# Minibinder mutations against a pyruvate/ketoisovalerate oxidoreductase domain

The target was a pyruvate/ketoisovalerate oxidoreductase catalytic domain-containing protein from Eubacteriales.

Target sequence: MKCTNILICGVGGQGLVVTTTIISEVAFLEGYDIKTSDVIGLSQRGGLVFGSIRFGEKVYSALIPQGEADILIALEKLEGLRWVHNVKKDGVVILNNNTIYPNRVLIEKEEYPENIEDKIKDKGLKLLQVNGTAIGKDLGNIKVENTVLLGVLSNYLPFSEESWYEALSKTFPERLLPINKEAFNLGRNLPF

Starting binder: SPAIDELRELFRRLFNHEGDVQDILREARKVVKDNGLQKKLKAILREFLDDEDAVEMYAHIINQ

This is the structural model for those sequences.
């Protein structure tokens, strides 16, 4: 049985639980079996977060074997580079154009790596570079950056637009729903 | 209250990324519904979340 394997990574406070919750709800609405597994990274100082979502007709394990992720969603660029080796050949990387310096860069005078995007492309992966944080800022809430990335993701999954909007409605109360619908729609319509 | 303690444990797991998000949320919905905890839900969520938007969002998800 085939599963779709999604990895999500970022820094603490970037809403990985919310992102995982929405993807799981859409997959559920579409009639798929789903399993998730989340891991909090070693760095409590930066709050490294890594999560996985697997969905398919039947899912027996939440564990994605190394190198078998279909899609990596990276809310922060360095974390994207850190986890990219888990993406299968010809897999997709959705990379938020956001830099959050880890303590080791700030304290130990290490440079933030340049050319992260080129390093990802050099692995033969389809890289989708997304200005999710900037779009969220322009909408008036940086926290919707993950919903922008979900909009991009929606073009790569076998879920109807209707199911995505229903999942958003189940996730966000009336006050928060309009800005998140807008963020999702902006992401879904980005030219790639 | 055993029900409130159960809900606290579910939220501890959810926000520490321990377990299947879908299973945890479904179990939380059942605990809230079966024990009439809808009005206490936000107060319990505030034990884990500082962001009122997040509190409101998770209460919305669970009170479905």
């Amino acid at each position: 049985m085939k599963c779709t394997n999604i990895l999500i990574c970022g820094v603490g406070g970037q809403g990985l639980v919310v992102t995982t919750t929405i993807i799981s709800e859409v997959a559920f609405l579409e009639g798929y079996d789903i399993k998730t597994s989340d891991v909090i990274g070693l760095s409590q100082r930066g709050g490294l977060v890594f999560g996985s979502i697997r969905f398919g007709e039947k899912v027996y394990s939440a564990l994605i074997p190394q190198g078998e992720a279909d899609i990596l969603i990276a809310l922060e660029k360095l974390e994207g580079l850190r986890w990219v080796h888990n993406v299968k050949k010809d897999g997709v990387v959705i990379l938020n154009n956001n830099t959050i310096y880890p303590n080791r860069v700030l304290i130990e005078k290490e440079e933030y790596p340049e050319n992260i995007e080129d390093k990802i492309k050099d692995k033969g992966l389809k890289l989708l570079q997304v200005n999710g944080t900037a779009i969220g800022k322009d909408l008036g809430n940086i926290k919707v950056e993950n919903t922008v990335l979900l909009g991009v993701l929606s073009n790569y999954l076998p879920f109807s637009e209707e199911s995505w909007y229903e999942a958003l409605s189940k996730t966000f109360p009336e006050r928060l729903l309009p800005i998140n619908k807008e963020a999702f729609n902006l992401g879904r319509n980005l030219p790639f | 209250s055993p029900a409130i303690d159960e809900l606290r444990e579910l939220f501890r797991r959810l926000f520490n990324h321990e377990g299947d998000v879908q299973d945890i949320l479904r179990e939380a919905r059942k605990v809230v519904k079966d024990n009439g905890l809808q009005k206490k839900l936000k107060a319990i969520l505030r034990e884990f979340l500082d962001d009122e938007d997040a509190v409101e969002m998770y209460a919305h998800i669970i009170n479905q």

All structures and binding outcomes here were predicted by computation, not measured.

## Trial 1: p.His17Tyr

The binder loop mutation p.His17Tyr left the predicted stability of the complex essentially unchanged. Histidine had rested against target Asp38, Ile40 and Val49, whereas tyrosine kept only Val49. The contacts did not explain why that loss cost so little. The starting design remained the parent.

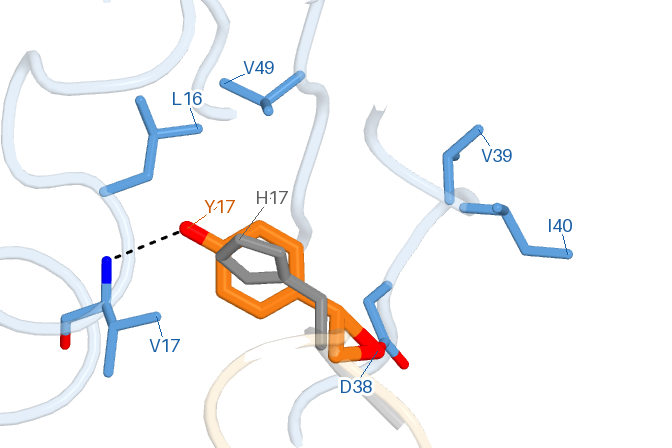
Binder p.His17Tyr near target Asp38, Ile40 and Val49, with the old side chain gray, the new one orange and target residues blue. Dashes in these pictures mark polar contacts in a single prediction; only those that persist from model to model count as bonds in the text.

## Trial 2: p.Asn16Phe and p.Met57Leu

With p.Asn16Phe and p.Met57Leu, the binder was far less likely to bind, by the model, and had no reliable placement. In helix 1, Asn16 had only grazed target Ile40, while Met57 in helix 4 had nestled against target Val18, Thr171, Phe172 and Pro173. Branched leucine may have fitted that site poorly, but the two mutations' effects could not be separated.

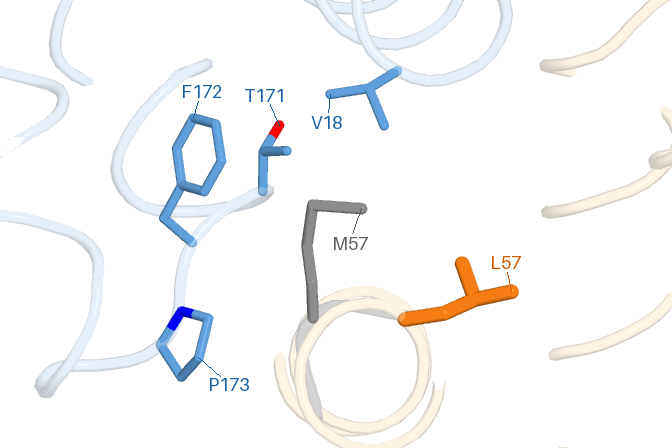
Binder p.Met57Leu overlaid on the parent's pose, with target Val18, Thr171, Phe172 and Pro173.

## Trial 3: p.His60Val

In binder helix 4, p.His60Val was predicted to destabilize the complex severely. Histidine had hydrogen-bonded to the backbone of target Ser169 and Phe172 and lain against Thr171, Phe172 and Pro173. Valine's side chain cannot form hydrogen bonds, which may be why no dependable arrangement emerged.

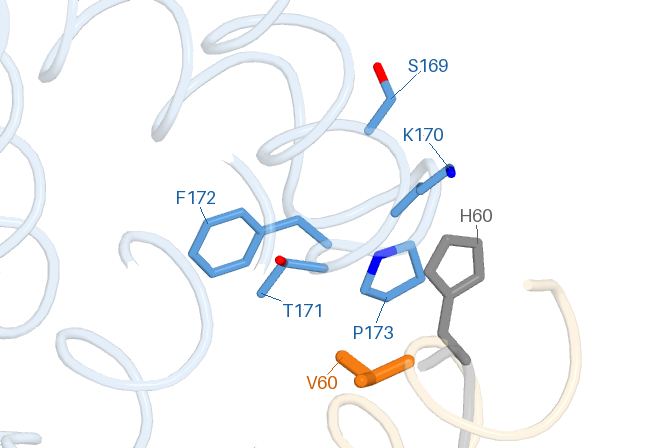
Binder p.His60Val overlaid on the parent's pose, with target Ser169 through Pro173.

## Trial 4: p.His60Phe

The p.His60Phe binder was much less likely to bind, by the model, and its position was uncertain. Phenylalanine retained a flat ring but lacked the nitrogens that let histidine bond to the target backbone at Ser169 and Phe172. A ring alone was evidently insufficient.

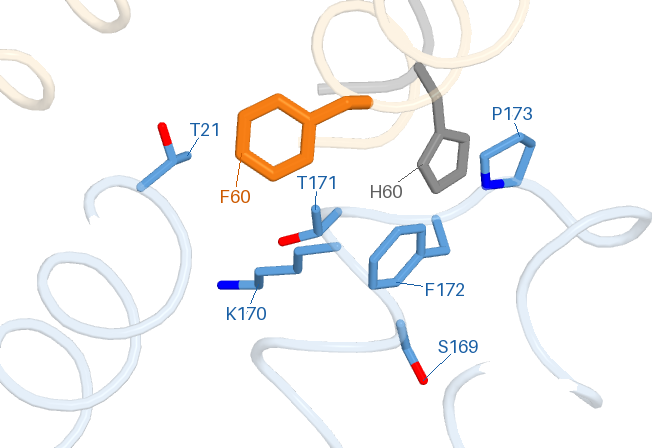
Binder p.His60Phe overlaid on the parent's pose, with target Thr21 and Ser169 through Pro173.

## Trial 5: p.Val21Arg

For p.Val21Arg in binder helix 2, the prediction was a strongly destabilized complex with no trustworthy geometry. Valine had touched target Thr20, and its backbone had hydrogen-bonded to target Thr36. Where the chains ran this close, a long, charged arginine probably lacked room.

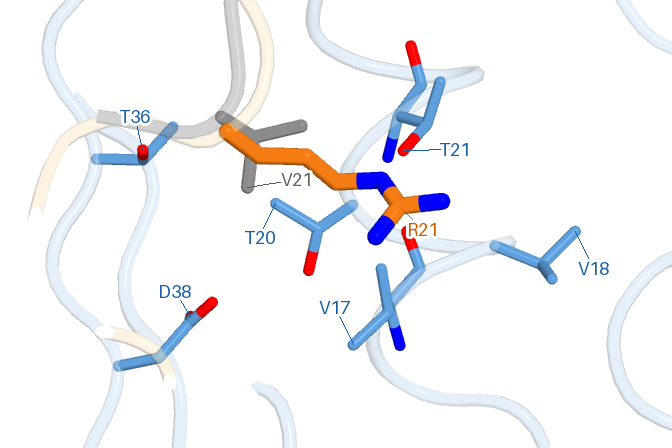
Binder p.Val21Arg overlaid on the parent's pose, with target Thr20, Thr21, Thr36 and Asp38.

## Trial 6: p.Tyr58Trp

The helix 4 mutation p.Tyr58Trp was predicted to stabilize the complex. Like tyrosine, the binder's tryptophan lay against Val17 and Val18 on a target helix. With the partners unchanged, its broader ring plausibly covered this hydrophobic patch more fully. This variant became the parent.

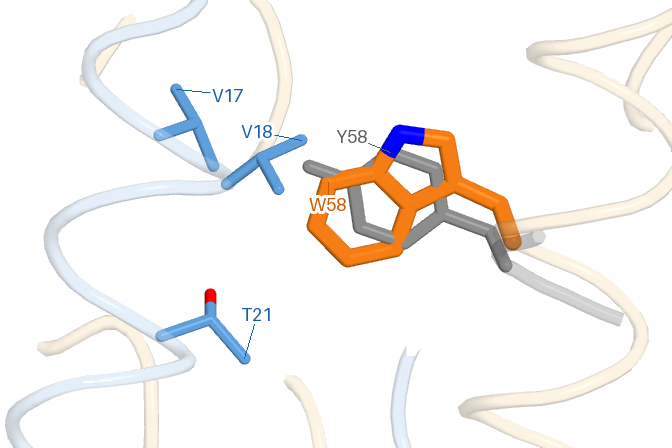
Binder p.Tyr58Trp beside target Val17, Val18 and Thr21.

## Trial 7: p.Met57Tyr

Introducing p.Met57Tyr made the binder far less likely to bind, by the model, and left its placement unresolved. Flexible methionine had fitted among target Val18, Thr171, Phe172 and Pro173. A rigid ring probably could not follow the same contour.

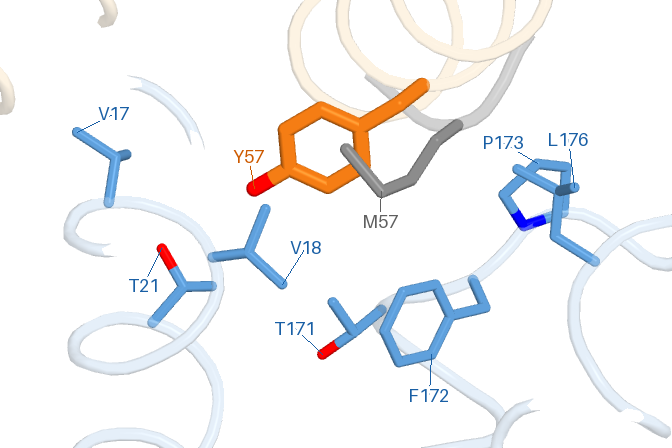
Binder p.Met57Tyr among target Val18, Thr171, Phe172 and Pro173.

## Trial 8: p.Ile61Ser

Near the end of binder helix 4, p.Ile61Ser was predicted to destabilize the complex. Isoleucine had pressed against target Thr171, but serine only brushed Lys170 and Thr171. The small, polar replacement presumably buried too little surface.

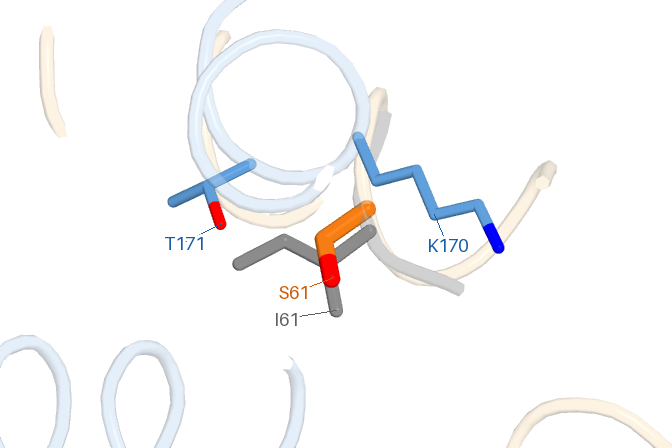
Binder p.Ile61Ser beside target Lys170 and Thr171.

## Trial 9: p.Asp53Gly and p.Ile61Leu

Together, p.Asp53Gly and p.Ile61Leu were predicted to destabilize the complex greatly, and no credible arrangement was found. Binder Asp53 had formed a salt bridge with target Arg175 and touched Leu176. Glycine removed that charge and may have loosened helix 4, while leucine reshaped the side chain facing target Thr171. Either could have contributed.

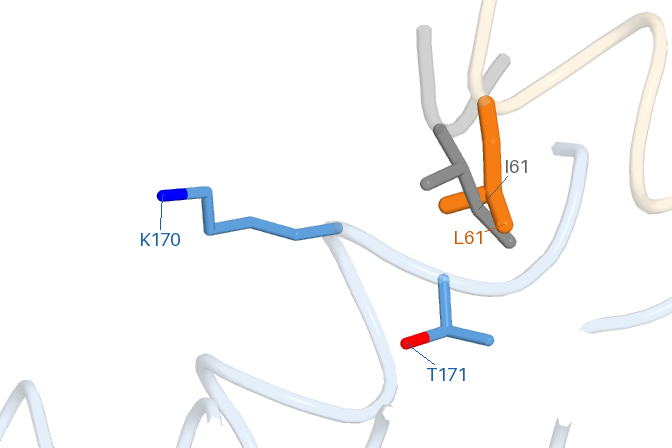
Binder p.Ile61Leu beside target Lys170 and Thr171.

## Trial 10: p.Asp53Met

By the model, p.Asp53Met left the binder much less likely to bind, with no well-defined position. Methionine might have suited target Leu176, but it could not replace aspartate's salt bridge to Arg175. This suggested that the negative charge mattered more than hydrophobic contact.

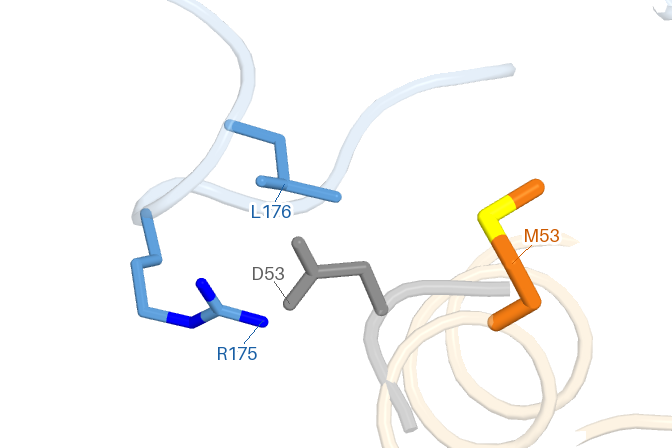
Binder p.Asp53Met overlaid on the parent's pose, with target Arg175 and Leu176.

## Trial 11: p.Ile61Asn

The binder carrying p.Ile61Asn was less likely to bind, by the model. Isoleucine's firm contact with target Thr171 gave way to glancing ones with Thr21, Lys170 and Thr171. Asparagine is closer to isoleucine in size than serine is, so the site appeared to need nonpolar character as well as volume.

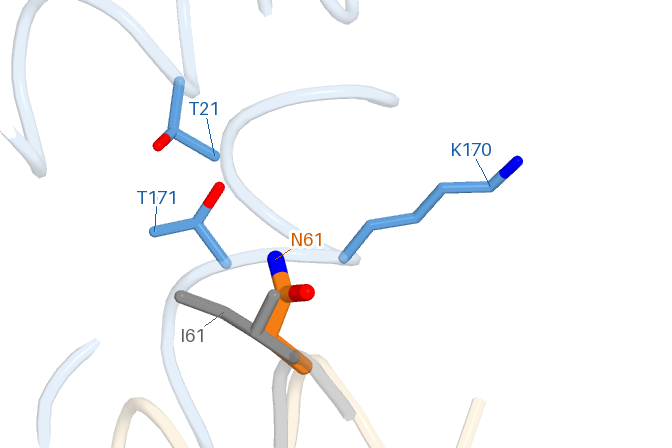
Binder p.Ile61Asn near target Thr21, Lys170 and Thr171.

## Trial 12: p.Leu14Gln and p.Leu25Ser

Combining p.Leu14Gln in binder helix 1 with p.Leu25Ser in helix 2 was predicted to destabilize the complex. Leu14 had leaned on target Val17, which glutamine scarcely reached, and serine lost Leu25's faint contact with target Thr21. Reduced hydrophobic burial was a plausible cause, though neither mutation was tested alone.

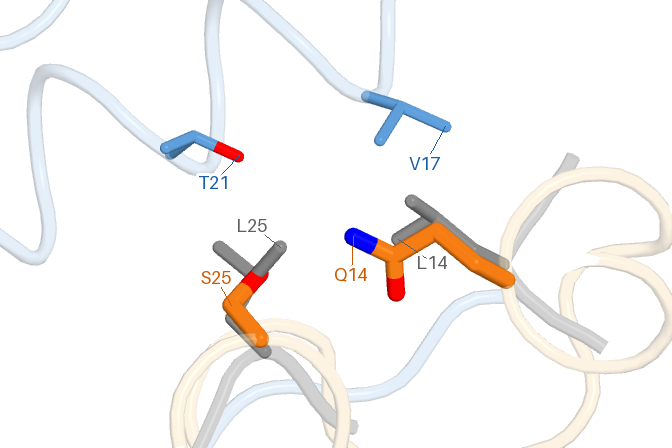
Binder p.Leu14Gln and p.Leu25Ser with target Val17 and Thr21.

## Trial 13: p.His60Lys

With p.His60Lys, the model rated the binder less likely to bind. Lysine preserved the hydrogen bonds to the backbone of target Ser169 and Phe172 and the packing against Lys170 and Phe172, but lost Thr171 and Pro173. The drop was milder than with valine or phenylalanine, suggesting that hydrogen bonding came first and histidine's ring added useful packing.

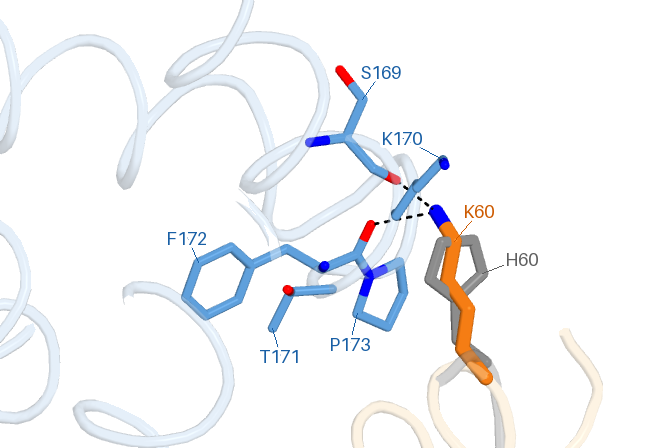
Binder p.His60Lys beside target Ser169 through Pro173.

## Trial 14: p.His17Tyr

Repeated in the Trp58 parent, p.His17Tyr was predicted to stabilize the complex. Here the binder's histidine had touched target Val17 and Asp38 and hydrogen-bonded to Asp38. Tyrosine hydrogen-bonded to target Thr20 instead and spread across Val17, Thr20, Ser37, Asp38, Phe50 and Gly51. The contrast with trial 1 suggested that Trp58 had altered how this loop met the target. The variant became the new parent.

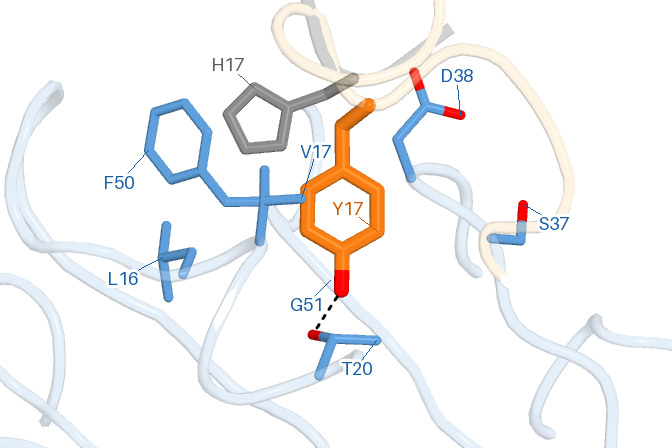
Binder p.His17Tyr among target Val17, Thr20, Ser37, Asp38, Phe50 and Gly51.

## Trial 15: p.Glu56Ile

A large destabilization of the complex was predicted for p.Glu56Ile in binder helix 4. Glutamate had formed a salt bridge with target Arg175 and rested on Pro173. Isoleucine lost the bridge and hardly met Pro173, and the binder shifted position. As at binder position 53, an acid facing Arg175 seemed to anchor the helix.

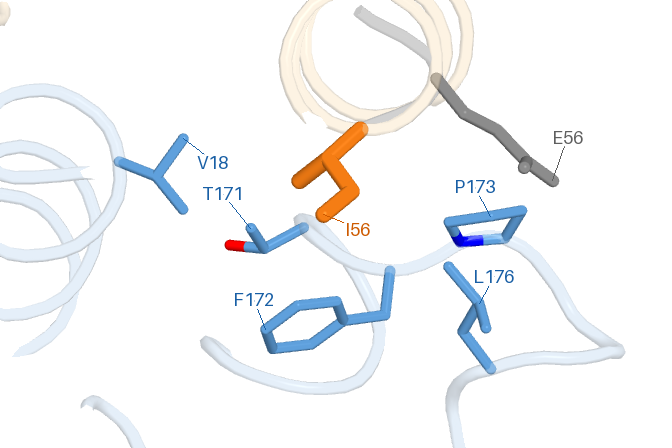
Binder p.Glu56Ile with the parent overlaid on the new pose, near target Pro173 and Leu176.

## Trial 16: p.Asp20Asn and p.Val21Ala

The pair p.Asp20Asn and p.Val21Ala, where the binder's loop entered helix 2, made it more likely to bind, by the model. Asparagine kept aspartate's hydrogen bond to the backbone of target Thr36 and also bonded to that residue's side chain. Valine had touched target Thr21 in this parent, but alanine touched Val17, and its backbone hydrogen bond moved from target Thr36 to Asp38.

Elsewhere, binder Gln22 gained a hydrogen bond to target Thr21, and binder Asp53 gained contact with target Lys143. Binder Leu14, Tyr17 and Gln22 lost their packing against target Val17, Asp38 and Ser24, respectively. Less bulk and less negative charge near target Asp38 may have let the region settle, but neither mutation could be credited alone. Both were carried forward.

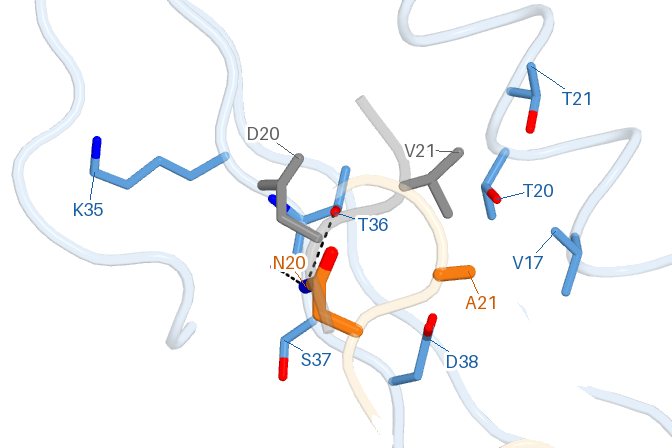
Binder p.Asp20Asn and p.Val21Ala with target Val17, Thr21, Thr36 and Asp38.

## Trial 17: p.Met57Ile

The mutation p.Met57Ile was predicted to destabilize the complex sharply, leaving the binder's position in doubt. Its methionine had contacted target Val18, Thr171 and Phe172. Isoleucine is also hydrophobic but is shorter and branches next to the backbone, so the problem was probably shape.

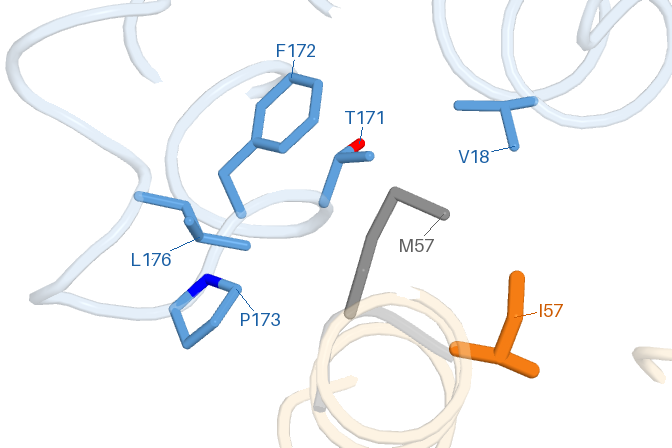
Binder p.Met57Ile overlaid on the parent's pose, with target Val18, Thr171 and Phe172.

## Trial 18: p.Met57Ile and p.Asn63Gln

A binder with both p.Met57Ile and p.Asn63Gln was far less likely to bind, by the model, and could not be placed reliably. Asn63, in helix 4, had made no lasting target contact. Given trial 17, removing methionine from beside target Val18, Thr171 and Phe172 was enough to explain the result.

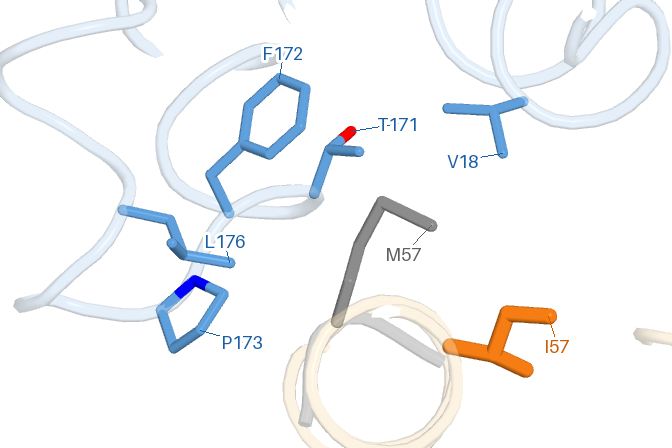
Binder p.Met57Ile overlaid on the parent's pose, with target Val18, Thr171, Phe172 and Pro173.

## What the predictions favored

The best design came from trial 16 and carried p.His17Tyr, p.Asp20Asn, p.Val21Ala and p.Tyr58Trp. By the model, it was far more likely to bind than the starting design, and its interface was predicted with confidence.

Final binder: SPAIDELRELFRRLFNYEGNAQDILREARKVVKDNGLQKKLKAILREFLDDEDAVEMWAHIINQ

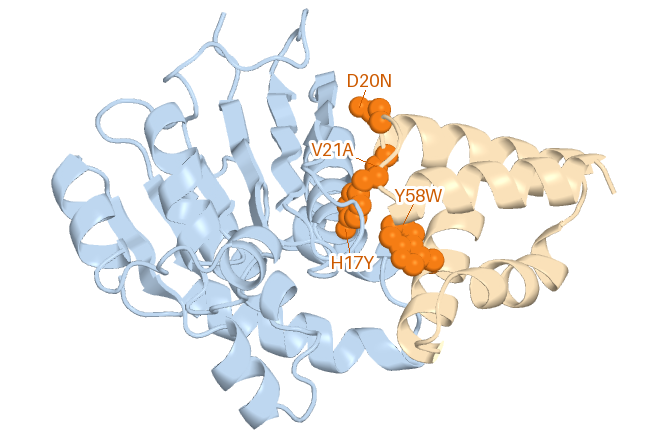
The final complex, with the target pale blue, the binder pale orange and the mutated side chains as orange spheres.

Binder helix 4 carried much of the interface. The predictions favored acids at binder positions 53 and 56 facing target Arg175, with binder Asp51 and Asp53 also pairing with target Lys143. They favored flexible methionine at 57, broad tryptophan at 58 over target Val17 and Val18, and nonpolar isoleucine at 61 against target Thr171. At binder position 60, histidine best combined packing with hydrogen bonds to the target backbone at Ser169 and Phe172.

In the binder's loop region, the predictions favored tyrosine at 17 once Trp58 was present, finally resting against target Val17, Ile40 and Val49. They also favored Asn20 with a small Ala21, bonding to target Thr36 and Asp38. Binder changes to avoid were the loss of either acid facing target Arg175, branched or aromatic residues at 57, nonpolar residues at 60, small polar residues at 61 and a long, charged side chain at 21.